The target was an HPr family phosphocarrier protein from Labrys. The site was a largely helical surface, where small and nonpolar residues lay between charged ones. The effects reported here come from modelled structures and, although plausible, have not been verified by experiment.

Target sequence: MLDMDRTLTGKALLTNTIGLHARPSVKLTQLAKRFQSTIRLALEESGPWIDAKSPVKVMRARAPKGSMLYFNVSGPDDEAALAAILALIEDKFGEE

Starting nanobody (VHH) sequence: EVQLVESGGGLVQAGGSLRLSCVASGITIEDYLMAWYRQPPGNERDWVATILNEHKYYADSVKGRFTVSRDNAKNTLYLQMNSLEPEDTATYYCWDFESNIWGQGTLVTVSS

Numbering runs sequentially along each chain and follows no antibody scheme. Initially, the binder's CDR1 residue L33 lay against target L31 and A84, framework W47 covered target E79, A80 and A83, CDR2 ran along the helix from A83 to D91, and CDR3 met target L31 and R34. Each variant was made from, and compared with, the best design up to that point, called the parent sequence.

## Variant 1

N53->S and Y57->H in CDR2 were combined with F97->W and E98->G in CDR3. N53 had hydrogen-bonded to target D91, and Y57 had covered target A83, L86 and A87 while bonding to E90. F97 had touched target L31 and R34, and both CDR3 residues had bonded to R34 through their backbones. Predicted binding was reduced. H57 and W97 preserved the old contacts, but S53 and G98 only grazed the target, so their lost hydrogen bonds may have been responsible.

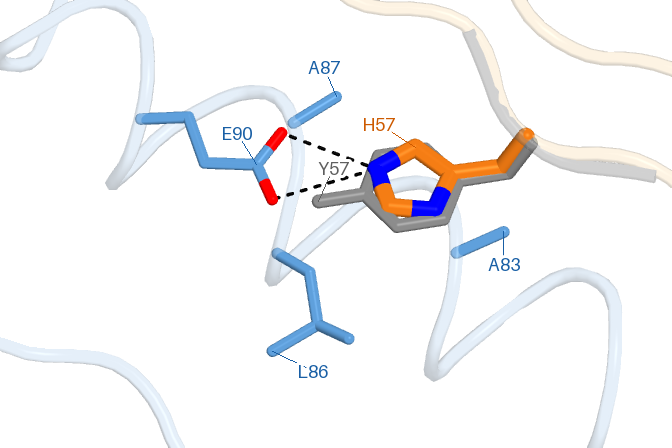
Y57->H beside target A83, L86, A87 and E90, with the old side chain in gray, the new one in orange and target residues in blue. In every panel, a dashed line is a polar contact in that particular model; some don't hold up in repeat predictions, and the text doesn't count them.

## Variant 2

L33->M replaced the CDR1 leucine resting against target L31 and A84. This improved predicted binding, and M33 entered the parent sequence. Methionine touched the same residues, so the contacts did not explain the gain, although its flexible chain may have fitted this nonpolar patch better.

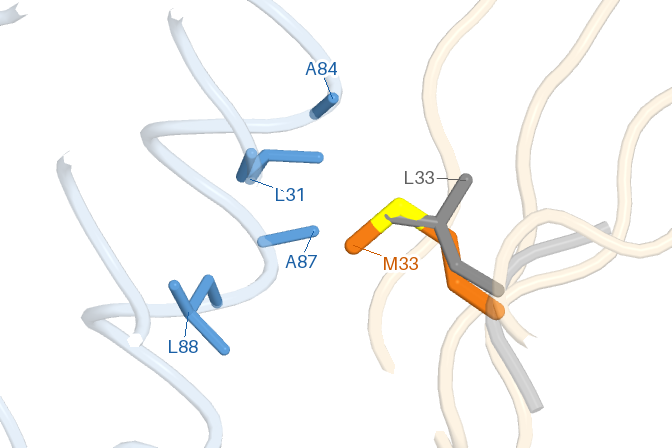
L33->M with target L31, A84, A87 and L88.

## Variant 3

F97->I altered a residue whose steady contact in this parent was a backbone hydrogen bond to target R34. Predicted binding was essentially unchanged, and F97 stayed. I97 kept the bond and leaned against R34, while binder E98 regained its backbone bond to that arginine. The aromatic ring thus seemed dispensable.

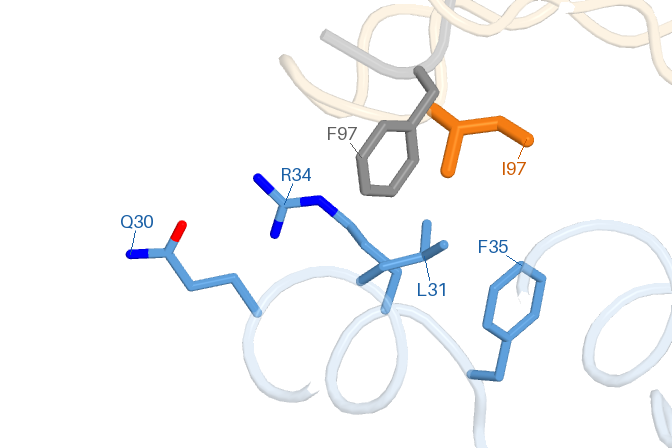
F97->I with target Q30, L31, R34 and F35.

## Variant 4

E30->A removed a CDR1 charge that had no consistent contact with the target. It left predicted binding about the same and was not adopted. The alanine also lay outside the interface, which probably explained the indifference.

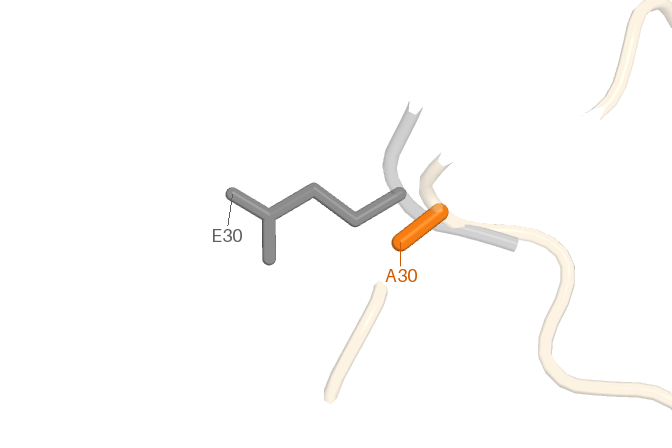
E30->A, with no target residue near enough to be drawn.

## Variant 5

N53->D put a carboxylate in place of the amide that hydrogen-bonded to target D91. Predicted binding was greatly reduced, and the binder could not be placed reliably. Aspartate resembles asparagine in shape, but its side chain normally cannot donate a hydrogen bond and would probably have repelled D91.

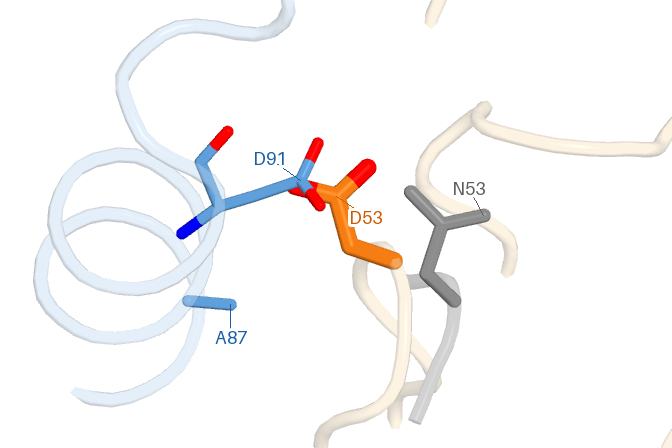
N53->D, overlaid on the parent's pose, with target A87 and D91.

## Variant 6

L52->S and Y57->F were made together in CDR2. L52 had lain against target A87 and D91, and Y57 had spanned target A83, L86 and A87 and bonded to E90. A large reduction in predicted binding followed. S52 bonded to D91 but left A87, and F57, lacking a hydroxyl, kept only the nonpolar contacts. Binder H55 lost its hold on A87 and the E90 backbone, and N53 now bonded to D91 through its backbone instead. Either substitution could have loosened the loop.

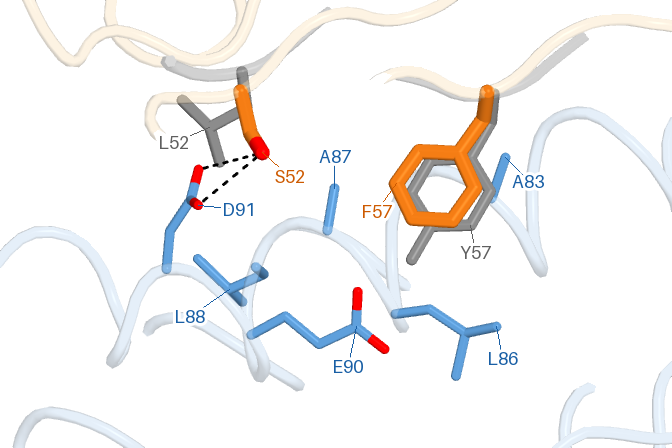
Y57->F and L52->S with target A83, L86, A87, L88, E90 and D91.

## Variant 7

F97->P introduced proline where the backbone bonded to target R34. Predicted binding showed no clear change, and the parent sequence was retained. P97 kept the bond and touched target L31, binder W95 met target R34 and F35, and E98 again bonded to R34. Proline retains a backbone carbonyl, which was presumably what the arginine needed.

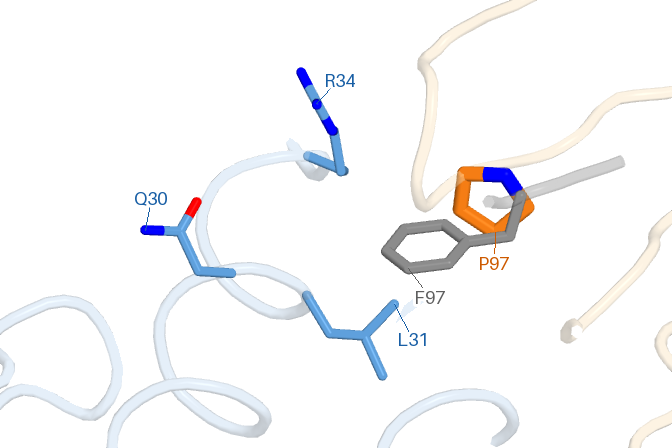
F97->P with target Q30, L31 and R34.

## Variant 8

H55->V was paired with F97->V. H55 had contacted target A87, E90 and D91, with hydrogen bonds to the side chain and backbone of E90, and F97 had made its backbone bond to target R34. Predicted binding was improved, and both valines were carried forward. V55 covered the same residues without hydrogen bonds, V97 kept the R34 bond, binder W95 reached target F35, and E98 bonded to R34. Better nonpolar fit may have outweighed the lost bonds, but neither substitution was tested alone.

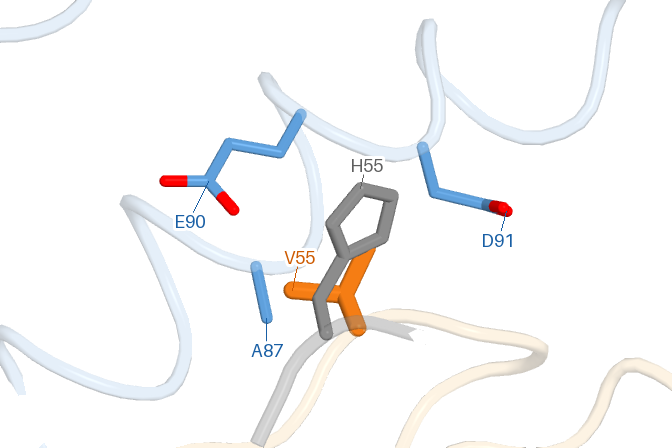
H55->V with target A87, E90 and D91.

## Variant 9

M33->Y enlarged a residue that by now touched target L31, A84 and L88. Predicted binding was sharply reduced. Y33 kept A84, reached target F35 and bonded to the A80 backbone, but abandoned both leucines, while binder D60 lost a backbone bond to target E79. The rigid, polar-tipped ring apparently suited this patch less well than methionine.

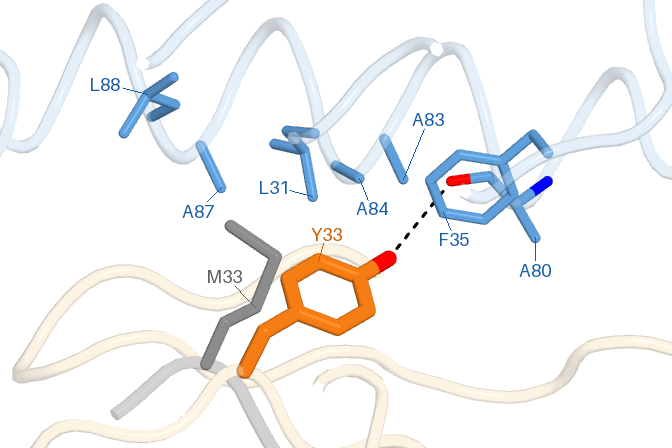
M33->Y with target L31, F35, A80, A83, A84, A87 and L88.

## Variant 10

L52->R, N53->D, Y57->K and A59->G all lay in CDR2. L52 had touched target A87, L88 and D91, N53 had bonded to D91, Y57 had covered A83, L86 and A87 and bonded to E90, and A59 had skimmed E79. Together they greatly reduced predicted binding, leaving no dependable model of the complex. N53->D had done so alone and may have sufficed here.

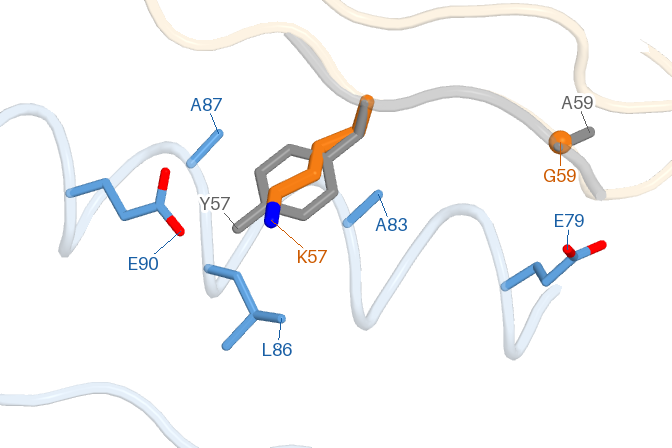
Y57->K and A59->G, overlaid on the parent's pose, with target E79, A83, L86, A87 and E90.

## Variant 11

V55->Y and Y57->T moved the aromatic ring along CDR2. V55 had touched target A87, E90 and D91, and Y57 had stretched from target A83 to E90. Predicted binding was much reduced. Y55 bonded to the E90 backbone but left A87, T57 reached only A83, and binder M33 lost target L88. Binder W95 gained target R34, but the uncovering of L86 and A87 probably mattered more.

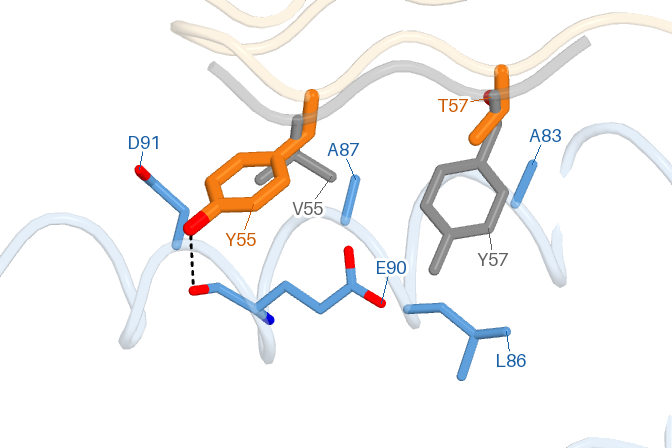
V55->Y and Y57->T with target A83, L86, A87, E90 and D91.

## Variant 12

Y57->K alone replaced the tyrosine covering target A83, L86 and A87 and bonded to E90. Predicted binding was effectively unchanged, so Y57 remained. K57 lay along the same nonpolar residues and formed a salt bridge with E90, although binder M33 lost target L88. A hydrocarbon stem with a charged tip evidently could stand in for the ring and hydroxyl.

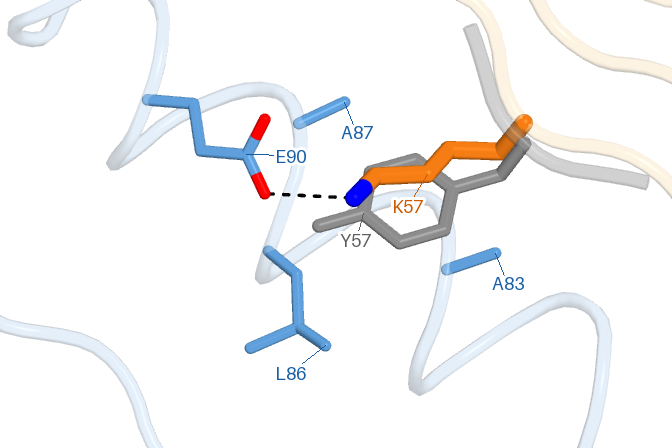
Y57->K with target A83, L86, A87 and E90.

## Variant 13

This variant carried V55->H, K56->I, Y57->H and E98->T. V55 and Y57 had covered the target helix around A87 and E90, K56 had lacked a steady partner, and the E98 backbone had bonded to target R34. Predicted binding stayed about level, and none was kept. Both histidines covered the helix and bonded to E90, I56 stayed clear of the target, and T98 kept the R34 bond. Binder E54 approached the like-charged target D91, but preservation of the main contacts probably accounted for the result.

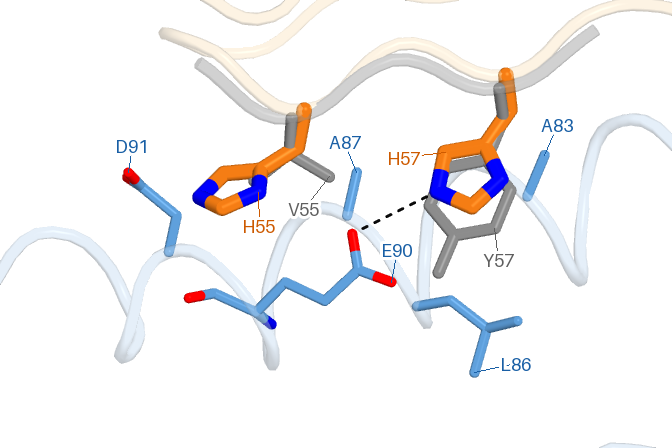
Y57->H and V55->H with target A83, L86, A87, E90 and D91.

## Variant 14

D31->G in CDR1 accompanied V97->I, E98->M and S99->A in CDR3. D31 had made no lasting contact, V97 and E98 had bonded to target R34 through their backbones, and S99 had brushed R34. Predicted binding improved, and all four joined the parent sequence. With both bonds intact, I97 settled against target R34 and F35, and M98 against target Q30 and L31, while G31 and A99 remained peripheral. The added nonpolar contact was a plausible cause, although no substitution was isolated.

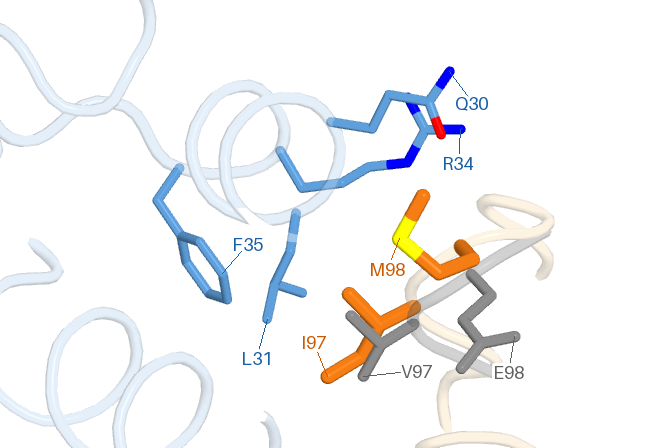
V97->I and E98->M with target Q30, L31, R34 and F35.

## Variant 15

M33->F, L52->F, Y57->W and W95->R spanned all three CDRs. M33 had touched target L31, A84 and L88; L52, target A87, L88 and D91; and W95, target R34 and F35. Y57 had covered the helix and bonded to target E90. The reduction in predicted binding was large. Both phenylalanines kept the old contacts, with F52 adding target G94, but W57 lacked the E90 bond, R95 made only glancing contact, and binder I97 lost its R34 bond. These losses, or repulsion between R95 and R34, could have contributed.

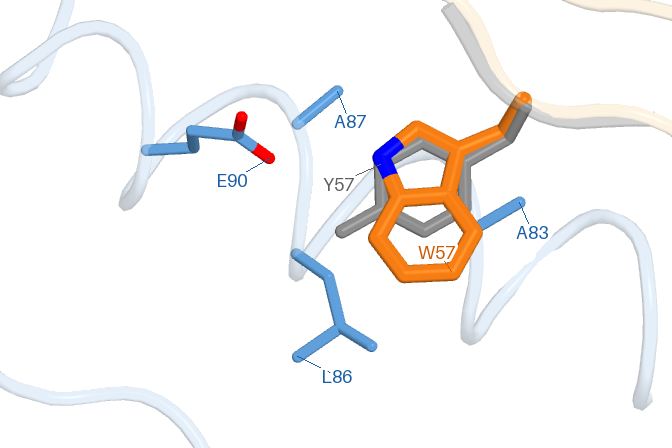
Y57->W with target A83, L86, A87 and E90.

## Variant 16

V55->R and M98->Y enlarged two interface residues. V55 had met target A87, E90 and D91, and M98 had met target Q30 and L31 while bonding to R34. Predicted binding was reduced. R55 bonded to the E90 backbone but left D91, with no salt bridge. Y98 kept the old contacts and added a bond to the backbone of target K27. The contacts offered no clear explanation.

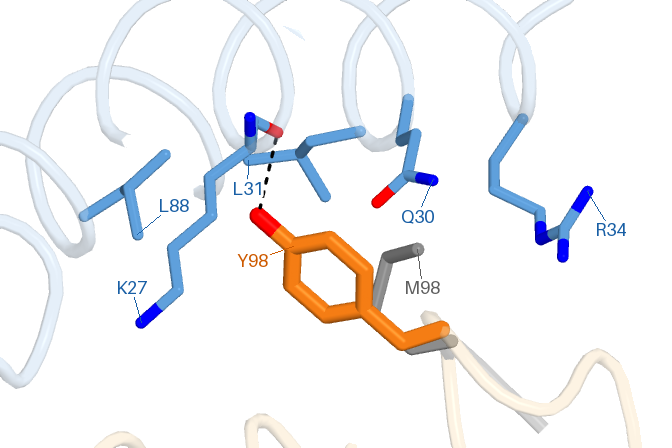
M98->Y with target K27, Q30, L31, R34 and L88.

## Variant 17

I97->L, M98->L, A99->P and N100->Q rewrote a stretch of CDR3. I97 and M98 had bonded to target R34 and together covered Q30, L31 and F35, whereas A99 and N100 had only grazed R34. The set reduced predicted binding. L97 touched L31 and R34, but L98, P99 and Q100 made little or no contact, and both backbone bonds disappeared. Binder W95 also lost target F35, and L52 lost target L88. The loop had probably changed shape, perhaps because of the proline.

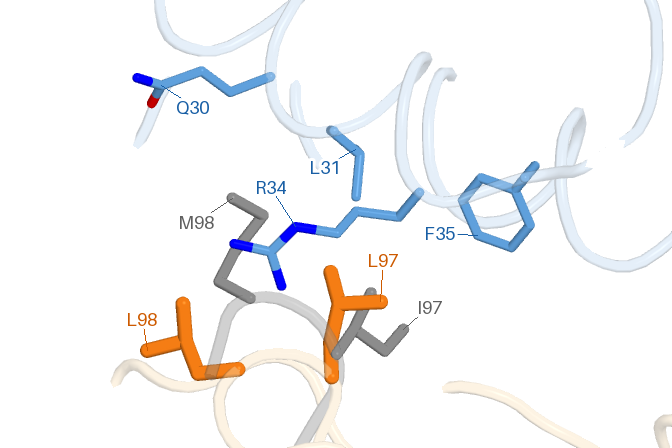
I97->L and M98->L with target Q30, L31, R34 and F35.

## Variant 18

V55->D and Y57->M were combined with W95->F and M98->Y. The CDR2 pair had covered the target helix around A87 and E90, W95 had touched target R34 and F35, and M98 had met target Q30, L31 and R34. Predicted binding was greatly reduced, and no reliable binding position emerged. D55 would have faced the acidic E90 and D91, and M57 had no polar tip for E90, but the effects could not be separated.

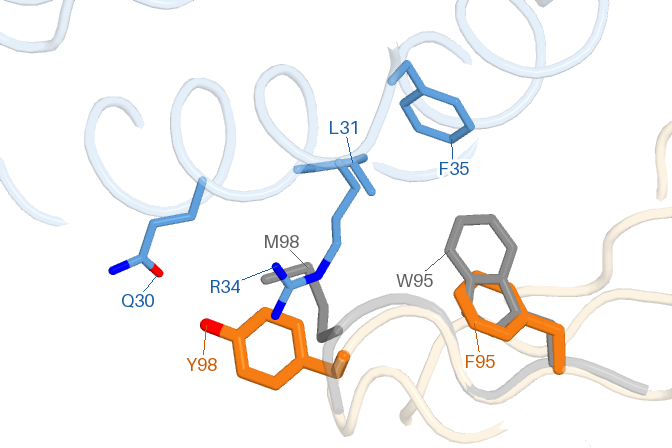
M98->Y and W95->F, overlaid on the parent's pose, with target Q30, L31, R34 and F35.

## Final design and site preferences

Variant 14 was the best overall, differing from the start by D31->G, L33->M, H55->V, F97->I, E98->M and S99->A. Its predicted binding was greatly improved over the start, and its interface was modelled with confidence.

Final sequence: EVQLVESGGGLVQAGGSLRLSCVASGITIEGYMMAWYRQPPGNERDWVATILNEVKYYADSVKGRFTVSRDNAKNTLYLQMNSLEPEDTATYYCWDIMANIWGQGTLVTVSS

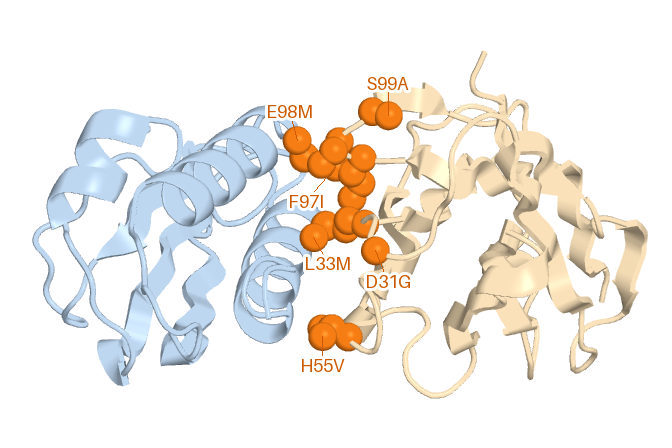
The whole final complex, with the target in pale blue, the binder in pale orange and side chains that differ from the start as orange spheres.

The predictions favored nonpolar coverage of the target helices, edged by hydrogen bonds. Over target L31, A84 and L88, flexible methionine at binder position 33 was preferred to leucine or tyrosine. Binder L52 and V55 covered target A87, although histidine also served at 55. Position 57 appeared to need both a body to cover target A83, L86 and A87 and a donor for E90. Tyrosine and lysine met both needs, as did histidine in combination. Binder W47 contacted target E79, A80 and A83 but was never varied.

In CDR3, the predictions favored backbone bonds from positions 97 and 98 to target R34, with W95, I97 and M98 covering the surface from target Q30 to F35. The side chain at 97 was permissive, and binder position 30 appeared to matter little.

The clearest feature to avoid was negative charge facing the target's acidic edge: binder position 53 favored a neutral donor to D91, and aspartate at 55 was also suspect. Evidence from combined substitutions further argued against shrinking L52, removing the E90 partner at 57, replacing W95 or disturbing the CDR3 backbone beside R34.